# Fitting a minibinder to a family 19 glycoside hydrolase

How does a small helical protein cover a surface that mixes oily side chains, aromatic rings, charges and exposed backbone? Burying hydrocarbon tends to favor association, while burying a polar group costs energy unless it finds a new partner. That is the problem posed by this site on a glycoside hydrolase family 19 protein from Hyphomicrobiales.

The target sequence: MDRTACFAALRRRTSGVFGTSLSQSQVDGINGILDAFATHGDGRDKTLAYALVTAYHETGARMVPVREGFAKDDVSARRIVAKREYGQPAGKYGHVFYGRGQVQLTWLKNCVASSKDAGYDLVAYPDKMLDPVISARVMIKGLLDGRWNGAGKGIAPTCP

The starting 63-residue minibinder: MTREERYREEVARLADFVAVILKESNPNISLEELEREVLEVMEELYRTGRDLPFARFFRRLRR

All structures and binding effects here come from computation, not experiment. Each round makes a pair of mutations in the current lead, the best binder so far, and they carry forward only if the variant ranks higher.

## Along the two helices and the tail

How should the L52F, R56Y variant rank against the starting design? About level in predicted binding. Binder position 52 has no lasting target contact as leucine or phenylalanine, and the new Tyr56 only grazes target His57, where arginine had no partner. The binder shifts and picks up contacts elsewhere, but the starting design remains the current lead.

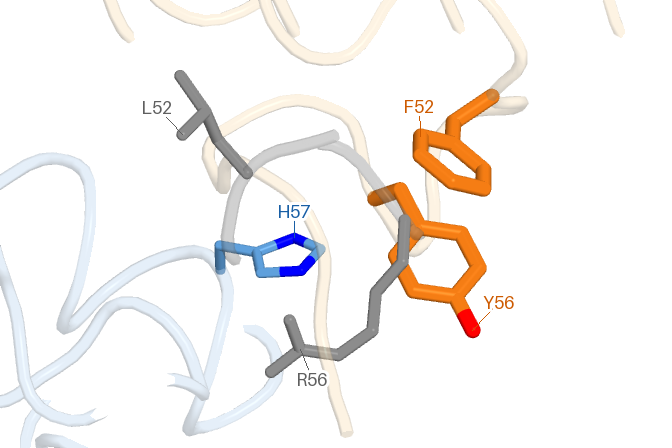
L52F and R56Y near target His57, with the old binder overlaid on the new pose, old side chains in gray, new ones in orange and target residues in blue. The close-ups each come from a single predicted structure, whose polar contacts are dashed; the description keeps to bonds found in a majority of the models.

Is D16Q with L22A likely to gain or lose affinity? It is predicted to lose a great deal. Binder Asp16 forms a salt bridge with target Arg13, which neutral glutamine gives up. Binder Leu22 rests against target Asp45 and Leu48, while alanine hardly reaches Asp45. Either loss could explain the drop.

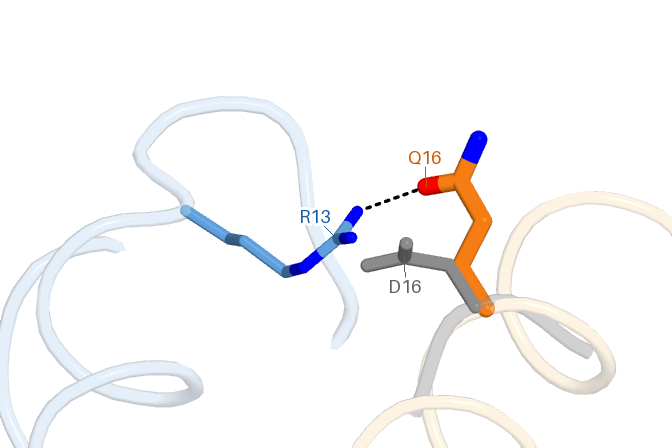
D16Q beside target Arg13.

Do L45H and D51Y push affinity up or down? Down, by prediction. Binder Leu45 skims target Val53 and Thr54, whereas histidine leans on target Tyr50. Neither aspartate nor tyrosine at binder position 51 holds a contact. A polar ring may suit position 45 poorly, but the contacts offer no clear explanation.

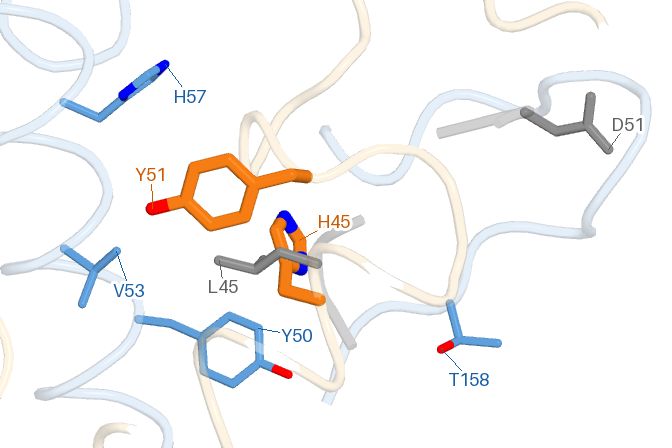
D51Y and L45H with target Tyr50, Val53, His57 and Thr158, the old binder overlaid on the new pose.

Should E40K with M42N be a priority to make? No, modelled binding falls. Binder Met42 packs against target Val53, and asparagine trades that for a hydrogen bond to target His57, perhaps a poor exchange. Binder Glu40 lightly touches target Lys46, while lysine loses that touch and brings a like charge.

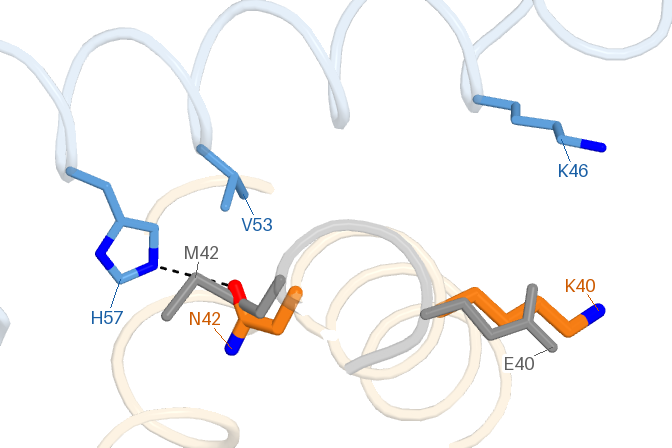
M42N and E40K with target Lys46, Val53 and His57.

Is binding gained or reduced with E10D and L45E? Greatly reduced, the prediction says. Binder Glu10 originally brushes target Tyr56, and binder Leu45 brushes target Val53 and Thr54. The variant cannot be placed reliably, so its contacts are unknown. A charge beside the nonpolar valine is one plausible cause, and the shorter reach of aspartate another.

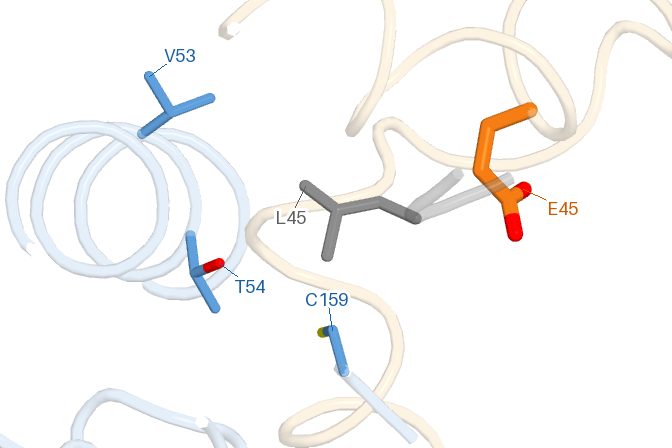
L45E overlaid on the earlier pose, with target Val53, Thr54 and Cys159.

Where does the L22K, M42K variant rank against the current lead? Far below it in predicted binding. Binder Leu22 normally sits against target Asp45 and Leu48, and binder Met42 against target Val53. With both turned to lysine, no dependable pose emerges. These positions probably need nonpolar packing, even with an acid nearby.

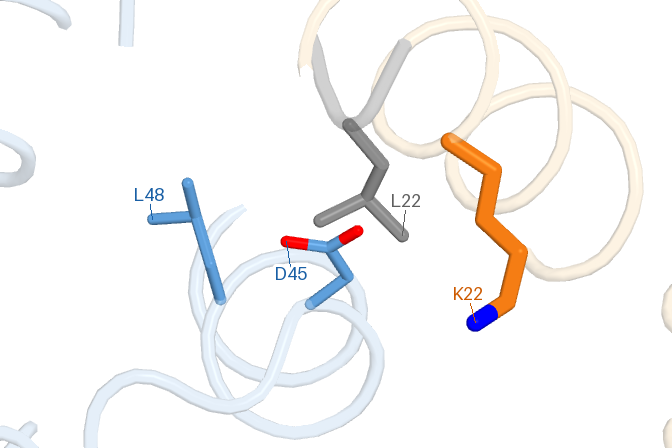
L22K with target Asp45 and Leu48.

Would I21Y with R56H gain or lose affinity? A large loss is expected. Binder Ile21 nestles against target Met1 and Leu52, while binder Arg56 has no regular partner. The variant's placement is again uncertain. Tyrosine may be too bulky or polar for position 21, though its effect cannot be separated from the histidine's.

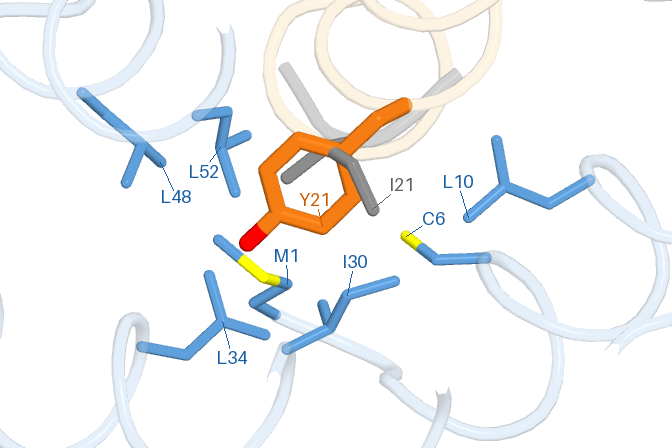
I21Y among target Met1, Cys6, Leu10, Ile30, Leu34, Leu48 and Leu52.

Which way do L45M and T48E move affinity? Up, in the prediction. Where binder Leu45 only skims the surface, Met45 settles against target Tyr50 and Val53. Binder position 48 has no persistent contact before or after, and the shifted pose brings binder Ile21 onto target Leu10.

A flexible, nonpolar chain at position 45 would make sense of this result and the histidine and glutamate results, although none tests that position alone. Both mutations enter the current lead.

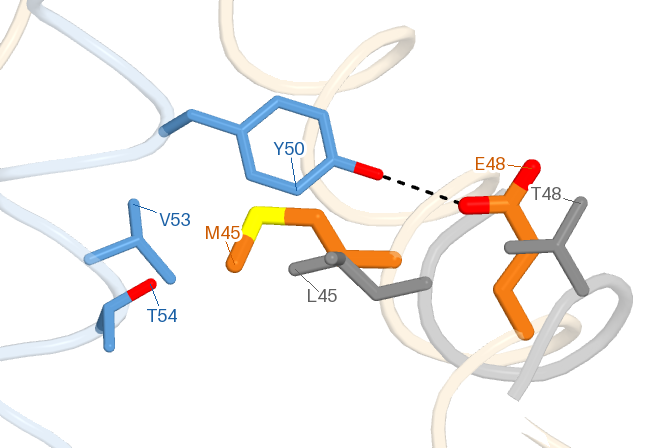
L45M and T48E with target Tyr50, Val53 and Thr54, the old binder overlaid on the new pose.

## The inner face of the first helix

Does R13A with E48N deserve priority? No, computed binding falls steeply. Binder Arg13 lies along target Ser15, Gly16 and Val17 and hydrogen-bonds to the serine's backbone. Alanine scarcely reaches this loop. Binder position 48 stays unengaged with either residue, making the lost arginine the likelier cause.

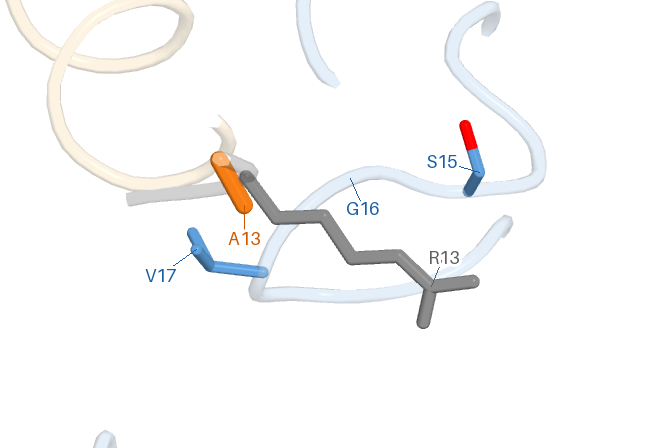
R13A beside target Ser15, Gly16 and Val17.

Do V18A and R63Y strengthen or weaken binding? They weaken predicted binding sharply. Binder Val18 touches target Ala49 and Leu52, but alanine keeps only Ala49. Binder position 63 finds no stable partner as arginine or tyrosine. Trimming the valine plausibly leaves a gap in the interface.

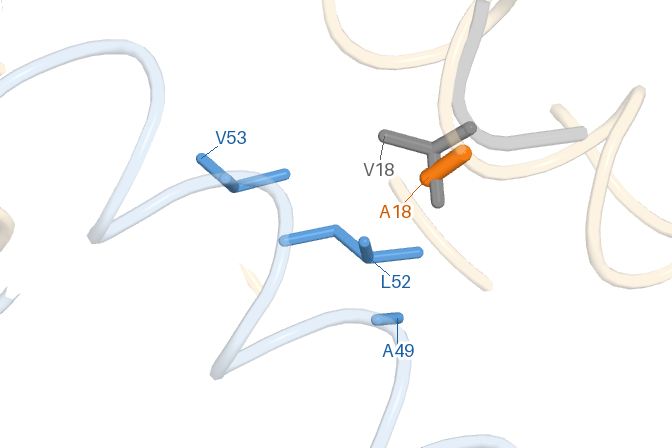
V18A with target Ala49, Leu52 and Val53.

How does I21L with D51I rank against the current lead? Above it in predicted binding. Binder Ile21 contacts target Cys6, Leu10 and Leu52, while leucine, the same size but differently branched, meets Phe7 and Leu10. At binder position 51, an unengaged aspartate becomes an isoleucine lying against target Val53 and His57.

The pose also shifts, adding a salt bridge from binder Glu40 to target Lys46 and losing the one from binder Glu44. Better nonpolar fit at either mutated site could explain the gain. Both mutations join L45M and T48E in the current lead.

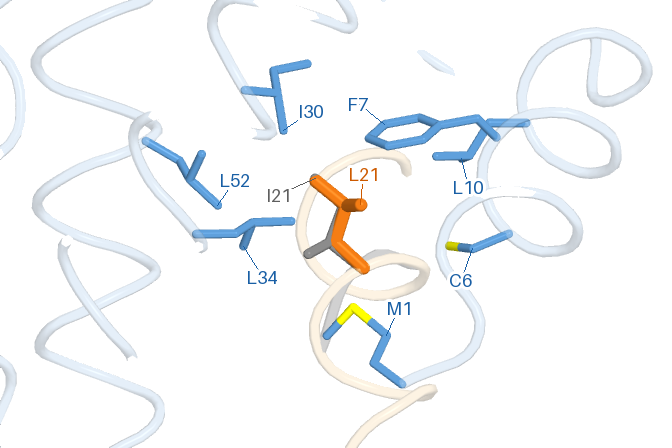
I21L among target Met1, Cys6, Phe7, Leu10, Ile30, Leu34 and Leu52.

## Around the rim and the tail's end

Is V20T with N28G likely to gain or lose affinity? It is predicted to lose heavily. Binder Val20 packs against target Leu10 and Arg13, and threonine keeps both and adds target Ala9. Binder position 28 has no lasting contact either way. Burying a hydroxyl may be costly, or glycine may loosen the binder's connecting loop.

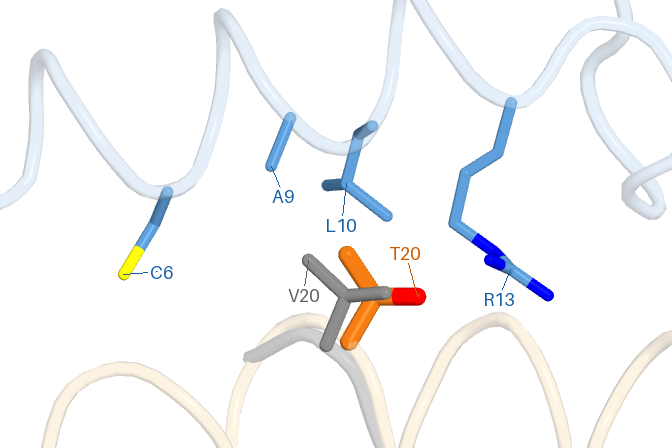
V20T with target Cys6, Ala9, Leu10 and Arg13.

Do E10D and E35F send affinity up or down? Far down, as modelled. Binder Glu10 now rests on target Tyr56 and hydrogen-bonds to it. Aspartate has the same charge but is one carbon shorter and loses the contact, suggesting that reach matters. Binder position 35 engages nothing before or after, and the salt bridge from binder Asp16 to target Arg13 also disappears.

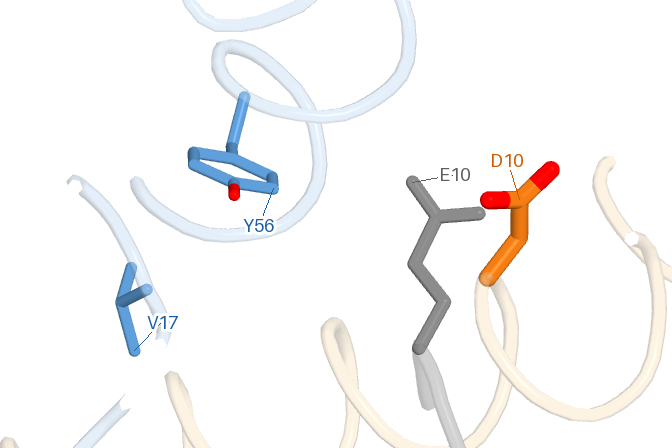
E10D with target Val17 and Tyr56.

Is V20T with R56K worth prioritizing? No, expected binding drops sharply. Binder Thr20 stays on target Leu10 and replaces valine's packing against target Arg13 with a hydrogen bond. Binder Lys56 loses arginine's faint contact with target Gly60. The new bond apparently cannot offset the other changes, which include the lost salt bridge from binder Glu40 to target Lys46.

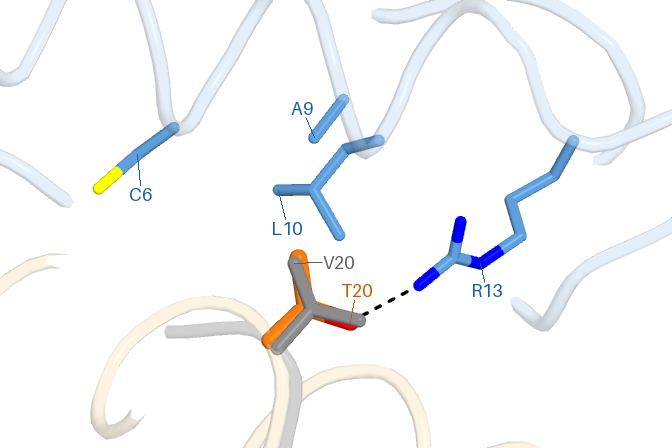
V20T beside target Cys6, Ala9, Leu10 and Arg13.

Is binding gained or reduced with L61I and R62K? Reduced, by prediction. Neither binder position holds on to the target before or after these conservative swaps. The pose moves, but the contacts do not explain the decline.

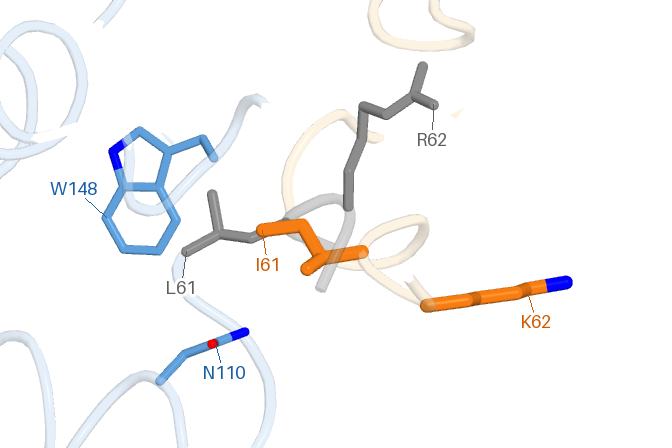
L61I and R62K with target Asn110 and Trp148, the old binder overlaid on the new pose.

Where should R13G with V20T rank against the current lead? Below it in computed binding. Binder Arg13 hydrogen-bonds to the backbone of target Thr14, Gly16 and Val17, whereas glycine merely grazes Val17. Binder Thr20 keeps target Leu10 but loses target Arg13. The decline is milder than in the earlier V20T rounds, for reasons the contacts leave unclear.

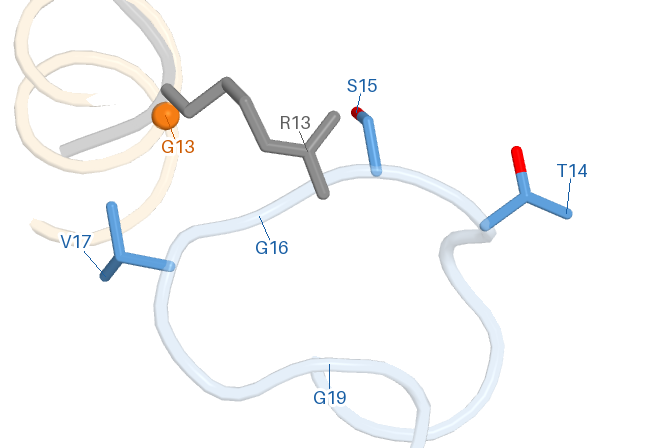
R13G with target Thr14, Ser15, Gly16, Val17 and Gly19.

Should we expect V20T with R60E to gain or lose affinity? The prediction is a large loss. Binder Arg60 sits near target Arg84, and glutamate removes that like-charge pairing without finding a partner. Binder Thr20 again keeps target Leu10 and loses target Arg13. Every variant containing V20T falls behind, which points to a preference for valine, though it is never tested alone.

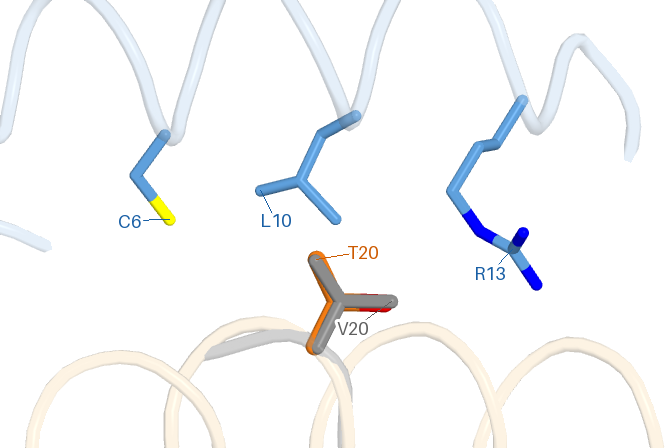
V20T with target Cys6, Leu10 and Arg13.

## The whole interface

The best design carries I21L, L45M, T48E and D51I. Its predicted binding is far better than the starting design's, and its interface is modelled with confidence.

The final sequence: MTREERYREEVARLADFVAVLLKESNPNISLEELEREVLEVMEEMYREGRILPFARFFRRLRR

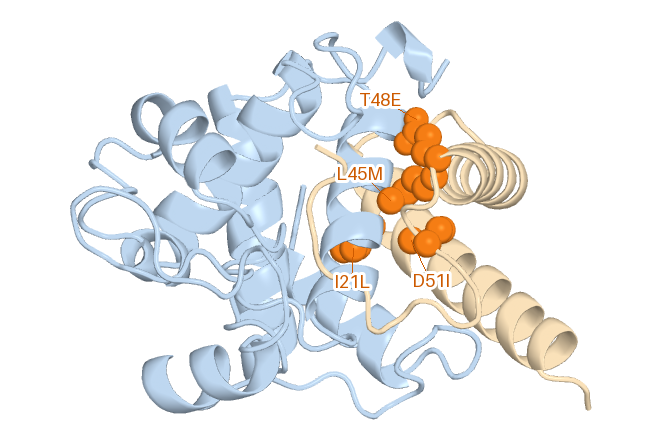
The final complex, with the target in pale blue, the binder in pale orange and side chains that differ from the start as orange spheres.

The predictions favor a nonpolar face on the binder's first helix, built from Leu14, Phe17, Val18, Val20, Leu21 and Leu22. It covers target Phe7, Leu10, Val17, Phe18, Leu48, Ala49 and Leu52. Binder Leu14 and Phe17 are never mutated, so their roles are inferred from contacts alone. A second patch, binder Val41, Met42, Met45 and Ile51, sets aliphatic and methionine side chains around target Tyr50 and Val53.

At the rim, the predictions favor polar side chains that reach a partner: binder Glu10 for target Tyr56, binder Arg13 for the target's loop backbone, and binder Asp16 for target Arg13. They disfavor charged or polar replacements at binder positions 20, 22, 42 and 45, tyrosine at 21, and shorter side chains at 10, 13, 18 and 22. Because the mutations come in pairs, each preference is an inference, but together they point to a closely filled nonpolar center with polar contacts around its edge.